# Reading the interface of a minibinder against a Knr4/Smi1-like protein

The target is a bacterial Knr4/Smi1-like domain-containing protein, possibly just one domain of it.

Target sequence: MQSIKWRKRSTFKEATNSQIEEVEEKLKIKFPTDYREFIKDHNGCSPIDKKVVSFQNSRESINNLLSIGDPTRPIDLLSTLDNVKDRLVDKIIPFATDAGGNLFCFDYRLSSQEPVIVFWDHEIANEDKGSSISYVCDSFTDLMDKLEEQH

The starting design is an 89-residue helical minibinder: MEASRLFREAMRAIQDRRSARDKRRAISRFIAFLRSERLEDLNESIEQLEAVLQHLDDDDDDDDDDDDDVDEELAELIHMLFLMYFSRR

A model of the two together, with the target as the first chain:
């Protein structure tokens, strides 16, 4: 099984428990433990090699994890949510970008503590936000296990 | 349509690790499009993108870690502006 290597910028700043808890309080959710522990040491990071996930007859690349609490970043998880909330189904929280302007998200519609992973397609959302969400997998760990190198 | 095409061209230039000249050209076309839309909420972020764009290194040796930092910051700003555009248009 391939390990995924992640690029850290020279300005890398880990996400602290306090910063993560602040986001959770604003959004009234709990991030899953696997993501919470991962994002601390991979805040805003991207895979060094291009990675894709296959789901629902689609293949989508992952670009970067949205940062939490890093003032050196022009965009983070909360600002991304603010930028798209008028086109995003309620209780869908972005955590990563793809290369095409779309988002990987946690879907909290059935649980504030145990979200599944969904994909938000920005082009479909411009027409019908209900149709813009596609199921990807059950957890952040499952997503990481699904990532493949693009050939 | 036009916004999406220019966004993809800018992101592809970064992802393909094209020359500084090619990256500047693709990103400048995206910026020009955004400015032509006259959306005031985007102005500060466009200025940030322009400032980062000035840091592209014209040297053909583009695999330096400092160059990767600039490329990632460009990509983040381009992605942010793209999402903002659809919310403001």
């Amino acid at each position: 099984m391939q390990s995924i290597k992640w690029r850290k910028r020279s300005t890398f700043k880990e996400a602290t428990n306090s910063q993560i808890e602040e986001v959770e309080e604003k959004l009234k959710i709990k991030f899953p433990t696997d993501y919470r522990e991962f994002i601390k040491d991979h805040n805003g990071c991207s895979p060094i090699d291009k990675k894709v996930v296959s789901f629902q007859n689609s293949r989508e690349s992952i670009n970067n994890l949205l940062s939490i609490g890093d003032p050196t970043r022009p965009i983070d998880l909360l600002s991304t949510l603010d930028n798209v909330k008028d086109r995003l189904v309620d209780k869908i929280i972005p955590f990563a970008t793809d290369a095409g302007g779309n988002l990987f998200c946690f879907d909290y519609r059935l649980s504030s503590q145990e979200p599944v992973i969904v994909f938000w397609d920005h082009e479909i959302a411009n027409e019908d936000k209900g149709s813009s969400i596609s199921y990807v997998c059950d957890s952040f760990t499952d997503l990481m296990d699904k990532l493949e190198e693009q050939h | 349509m036009e916004a999406s095409r220019l966004f993809r061209e800018a992101m592809r230039a970064i992802q393909d690790r094209r020359s500084a000249r090619d990256k500047r050209r693709a990103i400048s076309r995206f910026i020009a499009f955004l400015r032509s839309e006259r959306l005031e909420d985007l102005n500060e972020s466009i200025e940030q993108l322009e400032a980062v764009l000035q840091h592209l290194d014209d040297d053909d040796d583009d695999d330096d870690d400092d160059d990767d930092d600039v490329d990632e910051e460009l990509a983040e700003l381009i992605h942010m502006l793209f999402l903002m555009y659809f919310s403001r248009r």

The site on the target includes the basic loop residues Arg7, Arg9 and Arg73, the nonpolar pair Pro74 and Ile75, a loop from Asp98 to Gly101, and the surface around Arg87 and His122. The binder meets it mainly with helix 4, helped by helix 1. All structures here are modeled, so every binding effect is a prediction rather than a measurement.

## 1. Asp69Tyr, Glu72Lys and Leu77Gln

In a word, the prediction for this trio is "worse." In the starting design, the binder's Asp69 forms a salt bridge with target Arg7 and hydrogen bonds to Ser10, Glu72 pairs with target Arg7 and Arg9, and Leu77 rests against target Pro74. The variant cannot be placed reliably, so its contacts are unknown. Trading acids for tyrosine and lysine beside arginines is a plausible cause, but no single substitution can be blamed. The starting design remains the current lead.

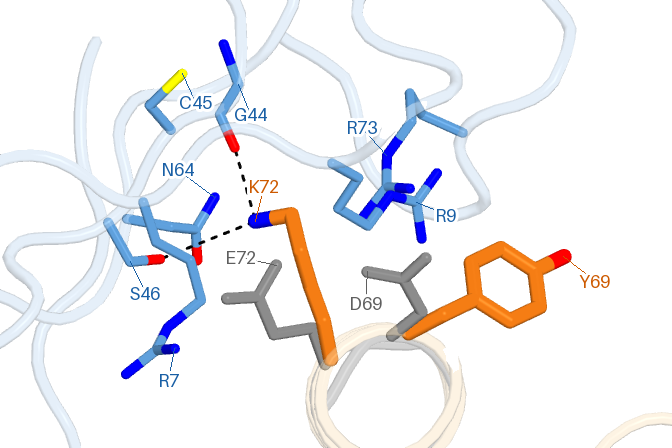
Glu72Lys and Asp69Tyr near target Arg7, Arg9 and Arg73, with old side chains in gray, new ones in orange and target residues in blue. These views use one predicted model apiece and draw its polar contacts as dashes; some don't hold up in repeat predictions, and the text doesn't count them.

## 2. Met80Ser

With Met80Ser, the binder likely ranks above the current lead. The methionine in helix 4 lies against target Pro74 and Ile75. Serine keeps the proline contact and adds a hydrogen bond to its backbone, while binder Leu83 moves from target Val84 to Ile75. In helix 1, Ser4 gains a hydrogen bond to target His122. My inference is that a small hydroxyl group lets the helix settle more comfortably than a long nonpolar chain does. Met80Ser is carried forward.

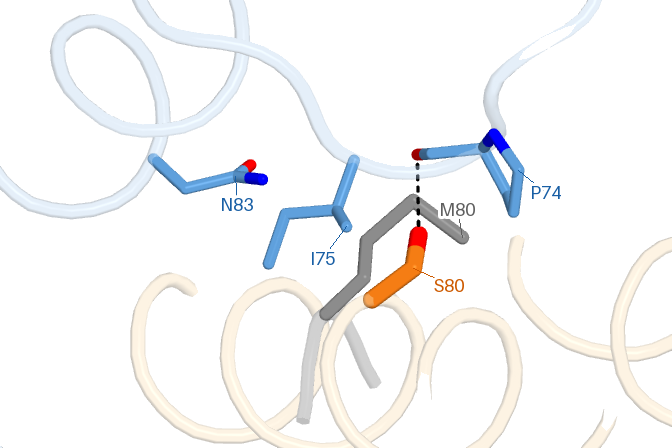
Met80Ser with target Pro74, Ile75 and Asn83.

## 3. Ser4Tyr

So, Ser4Tyr versus the current lead: the variant is predicted to bind far more weakly. The ring touches target His122 and Glu123, but serine's hydrogen bond to His122 disappears. Binder Arg8 also loses its salt bridge to target Glu123 and its contact with Gly100. Tyrosine may simply be too bulky for this end of helix 1.

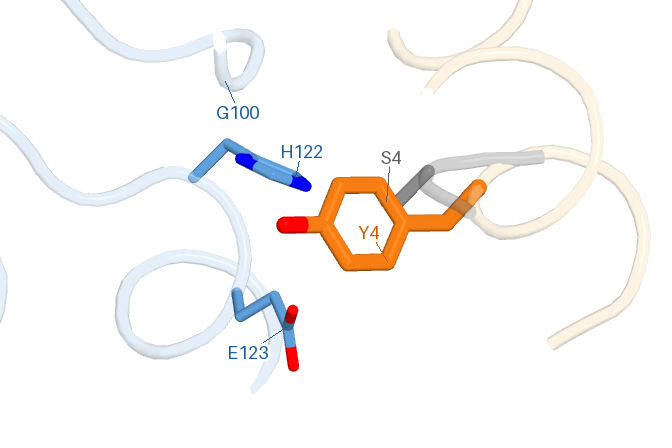
Ser4Tyr with target Gly100, His122 and Glu123.

## 4. Ser87Gly

Taking the current lead as the baseline, Ser87Gly raises predicted affinity. Serine, near the end of helix 4, sits against target Asn83, whereas glycine only grazes Asn83 and Arg87. Binder His79 gains a hydrogen bond to the backbone of target Asp98, although other contacts go, including the salt bridge from binder Asp68 to target Arg7. Removing the side chain may let the helix seat differently. Ser87Gly joins Met80Ser in the current lead.

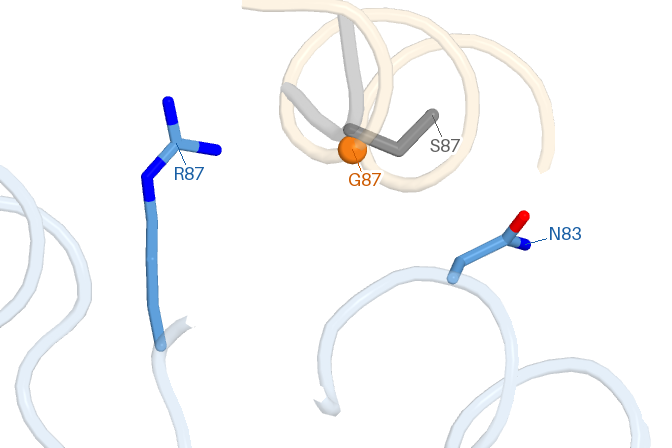
Ser87Gly with target Asn83 and Arg87.

## 5. Met11Pro, Glu73Asn and Phe86Ile

Under these substitutions, computed affinity goes down. Binder Phe86 nestles among target Arg87, Trp120, His122 and Asn126. Isoleucine keeps the backbone hydrogen bond to Arg87, but otherwise reaches only His122. Binder positions 11 and 73 have little target contact either way, though proline could distort helix 1, where Ser4 and Arg8 lose their polar links to the target. The missing ring and the proline are both reasonable suspects.

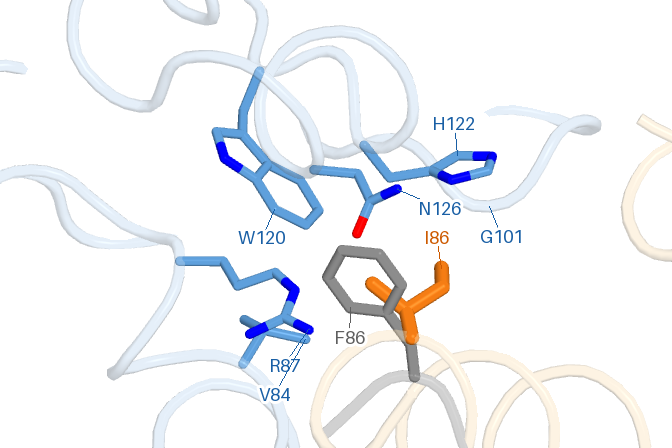
Phe86Ile with target Arg87, Trp120, His122 and Asn126.

## 6. Met11His

If I had to sum up the predicted effect of Met11His, it'd be "neutral." Methionine in helix 1 only brushes target Asn63 and Ala99. Histidine hydrogen bonds to the former and leans on the latter, perhaps gaining no more than it pays to shed water. The current lead keeps Met11.

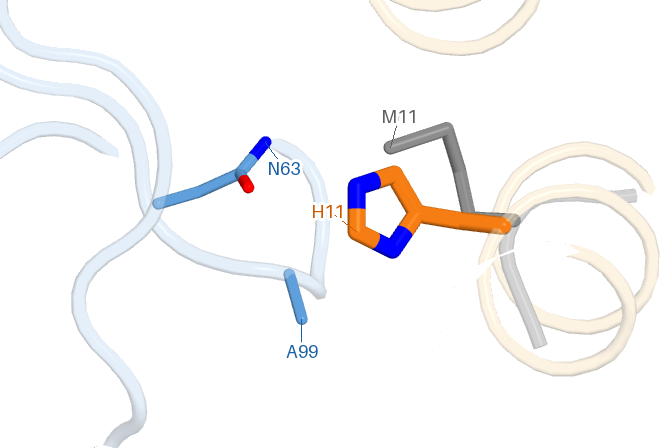
Met11His with target Asn63 and Ala99.

## 7. Asp69His, Glu72Ala and Leu77Lys

This design likely falls below the current lead as a binder. His69 has less contact with target Arg9 than the aspartate does, Ala72 keeps Arg9 but no longer reaches Arg7, and Lys77 still lies against target Pro74. Binder His79 loses its hydrogen bond to target Asp98. As in design 1, the binder becomes less negative opposite a basic patch, which may explain the result without singling out a position.

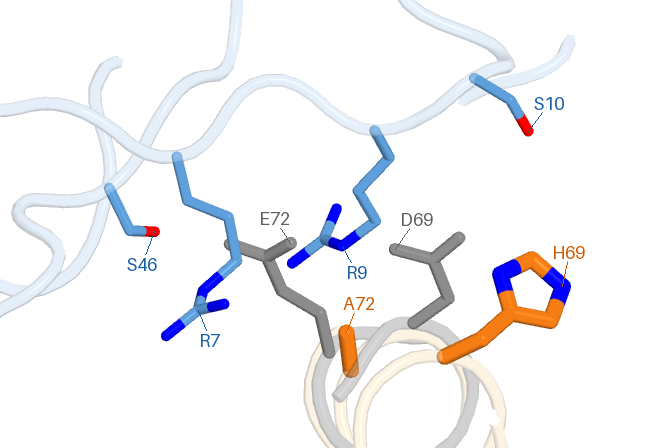
Glu72Ala and Asp69His with target Arg7, Arg9 and Ser10.

## 8. Phe7Tyr, Ala26Arg and Arg88Asn

Set against the current lead, this variant is expected to bind more weakly. Binder Tyr7 preserves phenylalanine's contacts with target Gly100 and Gly101 and adds a hydrogen bond to the Ala99 backbone. Position 26, in helix 2, stays clear of the target, and Asn88 gives up a faint contact with target Asn83. Meanwhile, binder His79 lets go of target Ile75 and Asp98, and Arg8 of target Gly100. Those losses may outweigh the new bond, but I can't assign them to one substitution.

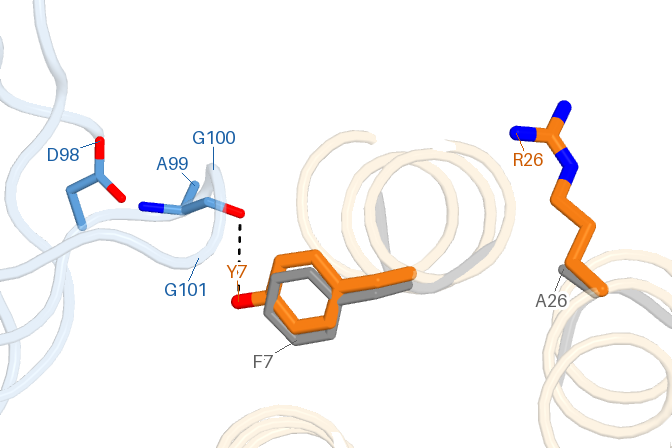
Phe7Tyr and Ala26Arg, with the target loop from Asp98 to Gly101.

## 9. Glu76Arg

Relative to the current lead, Glu76Arg sharply lowers modeled affinity. The glutamate, in the middle of helix 4, forms salt bridges with target Arg9 and Arg73. Arginine puts a positive charge beside those same residues. It finds hydrogen bonds to target Ser46 and the Gly44 backbone, but binder Ser80 loses its bond to target Pro74, and Leu83 leaves target Ile75 and Thr80. Swapping attraction for repulsion is the likely explanation.

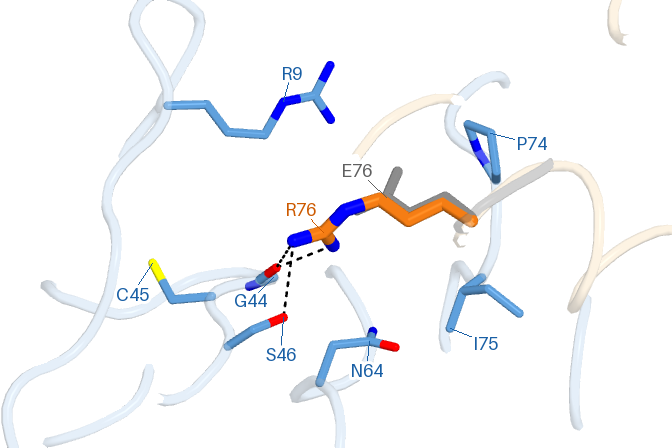
Glu76Arg with target Arg9, Gly44, Ser46, Pro74 and Ile75.

## 10. Gln15Asn, Leu83Lys and Met84Gln

Here predicted affinity drops steeply. The modeling gives no trustworthy arrangement for the complex. In the current lead, binder Gln15 and Met84 only skim the target, while Leu83 sits against target Ile75 and Thr80. Putting a charged lysine into that largely nonpolar contact is my main suspect, though it is never tested alone.

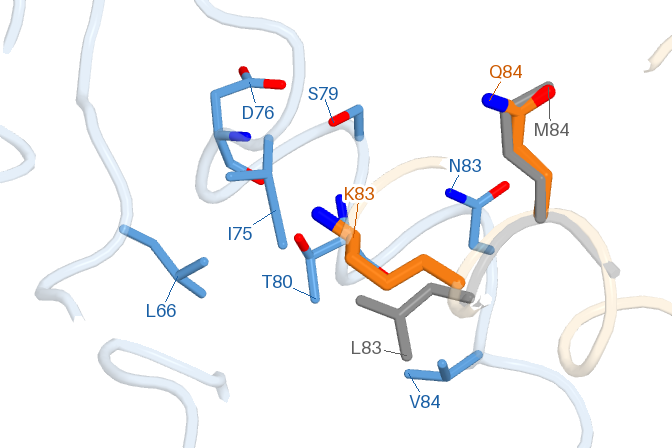
Leu83Lys and Met84Gln laid onto the earlier design's pose, with target Ile75, Thr80, Asn83 and Val84.

## 11. Asp16Glu

The one-word forecast for Asp16Glu is "neutral." Neither side chain makes a lasting target contact from this helix 1 position in these models, and the charge is unchanged, so there is little reason for a shift. Asp16 stays.

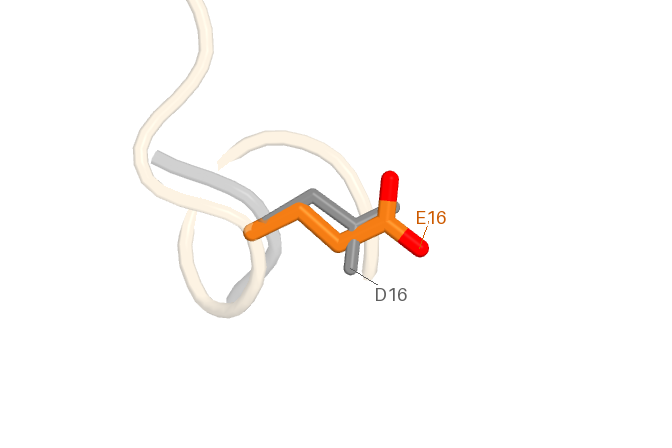
Asp16Glu, with no target residue close enough to be drawn.

## 12. Met84Glu

With Met84Glu, the binder likely ranks beneath the current lead. Both side chains merely brush target Asn83. Elsewhere, the backbone of binder Met1 gains a hydrogen bond to target Glu123, while His79 loses its bond to target Asp98. That loss may matter, but the local contacts don't explain the decline.

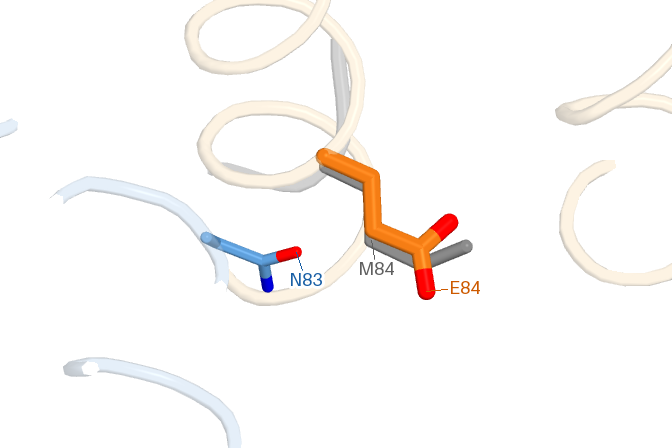
Met84Glu with target Asn83.

## 13. Arg88Glu

Arg88Glu versus the current lead comes out as weaker predicted binding. Arginine, at the end of helix 4, grazes target Asn83, and glutamate makes no persistent contact. Binder Asp68 even regains its salt bridge to target Arg7. The contacts offer no clear reason, but extra negative charge evidently isn't favored everywhere.

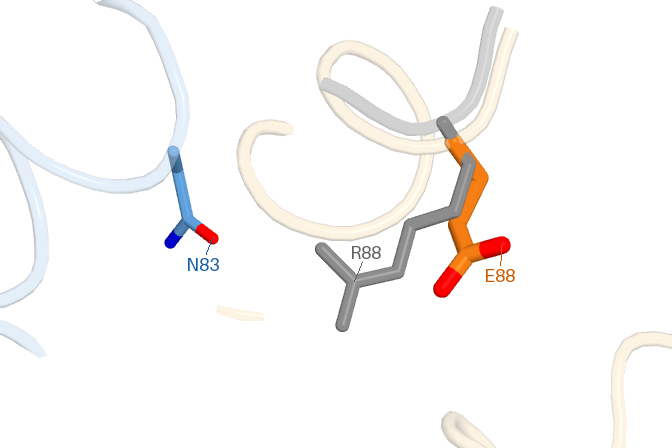
Arg88Glu with target Asn83.

## 14. Asp69Glu

Asp69Glu keeps computed affinity about level with the current lead. The longer acid retains the contact with target Arg9 and adds hydrogen bonds to the side chain and backbone of Ser10, while binder Asp68 pairs with target Arg7. Such exposed bonds compete with water, which may be why they earn so little. The substitution is not kept.

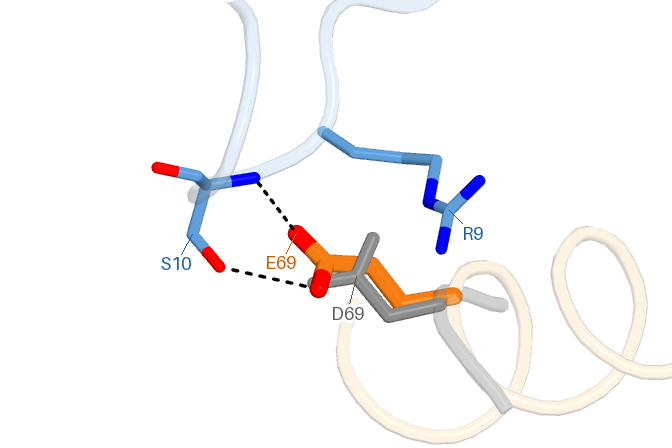
Asp69Glu with target Arg9 and Ser10.

## 15. Glu72Tyr

Under Glu72Tyr, predicted affinity holds steady. Like glutamate, tyrosine lies against target Arg7 and Arg9. Aromatic rings can interact well with arginine, which may offset the lost charge. An acid is therefore not essential here, although the current lead keeps Glu72.

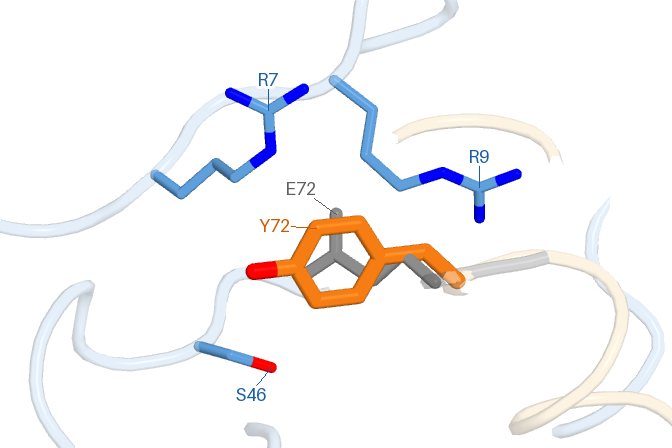
Glu72Tyr with target Arg7, Arg9 and Ser46.

## 16. Gln15Leu, Asp65Glu and Leu77Tyr

Summed up in a word, this combination is predicted to be "better." Binder Leu15 skims target Lys50, Asn63 and Ala99 just as glutamine does, and position 65 has no stable contact with either acid. Tyr77 takes over leucine's place against target Pro74, while Leu83 loses touch with target Ile75. A ring may suit the proline, and leucine may steady helix 1, but the contacts don't establish either idea. All three substitutions are carried forward.

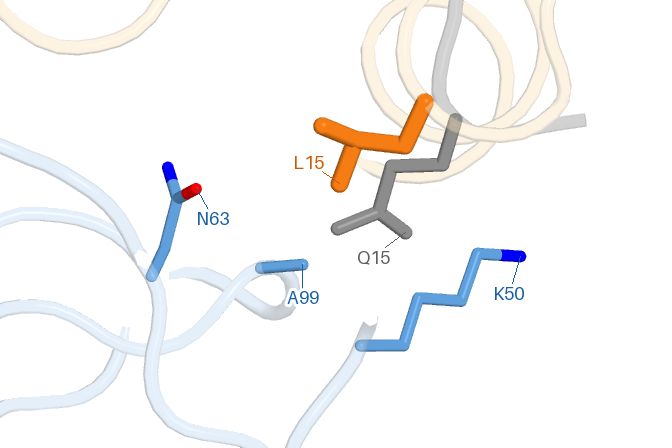
Gln15Leu with target Lys50, Asn63 and Ala99.

## What this target wants from a binder

Design 16 is the best overall, combining Gln15Leu, Asp65Glu, Leu77Tyr, Met80Ser and Ser87Gly. It is predicted to bind far better than the starting design, with a confidently modeled interface.

Final sequence: MEASRLFREAMRAILDRRSARDKRRAISRFIAFLRSERLEDLNESIEQLEAVLQHLDDDDDDDDEDDDDVDEELAEYIHSLFLMYFGRR

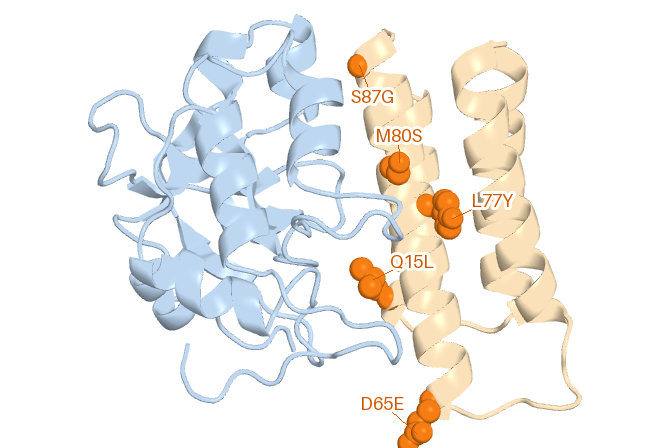
The final complex, with the target in pale blue, the binder in pale orange and side chains that differ from the start as orange spheres.

The predictions favor an acidic face on helix 4 opposite the target's arginines. The clearest case is binder Glu76, which bridges target Arg9 and Arg73. Binder position 69 accepts either acid, and position 72 accepts glutamate or tyrosine.

Further along, the models favor a small hydrogen bond donor at binder position 80 for the target's Pro74 backbone, and glycine at 87. Binder His79 reaches the target's Asp98 backbone, a bond missing from several weaker designs. The best design also has Tyr77 against target Pro74, Leu83 against Thr80, Phe82 against Gly101 and His122, and Phe86 beside Trp120, though none of these choices is tested alone. On helix 1, it uses Ser4 to bond with target His122, Phe7 to cover the glycine loop and Arg8 to pair with Glu123.

The predictions argue most strongly against a positive charge at binder position 76 and a bulky ring at 4. They also disfavor glutamate at 84 or 88 and, more tentatively, lysine at 83, proline in helix 1, or removing the acids at 69 and 72 together. An added hydrogen bond does not reliably improve predicted binding, so check what each substitution does to the rest of the interface.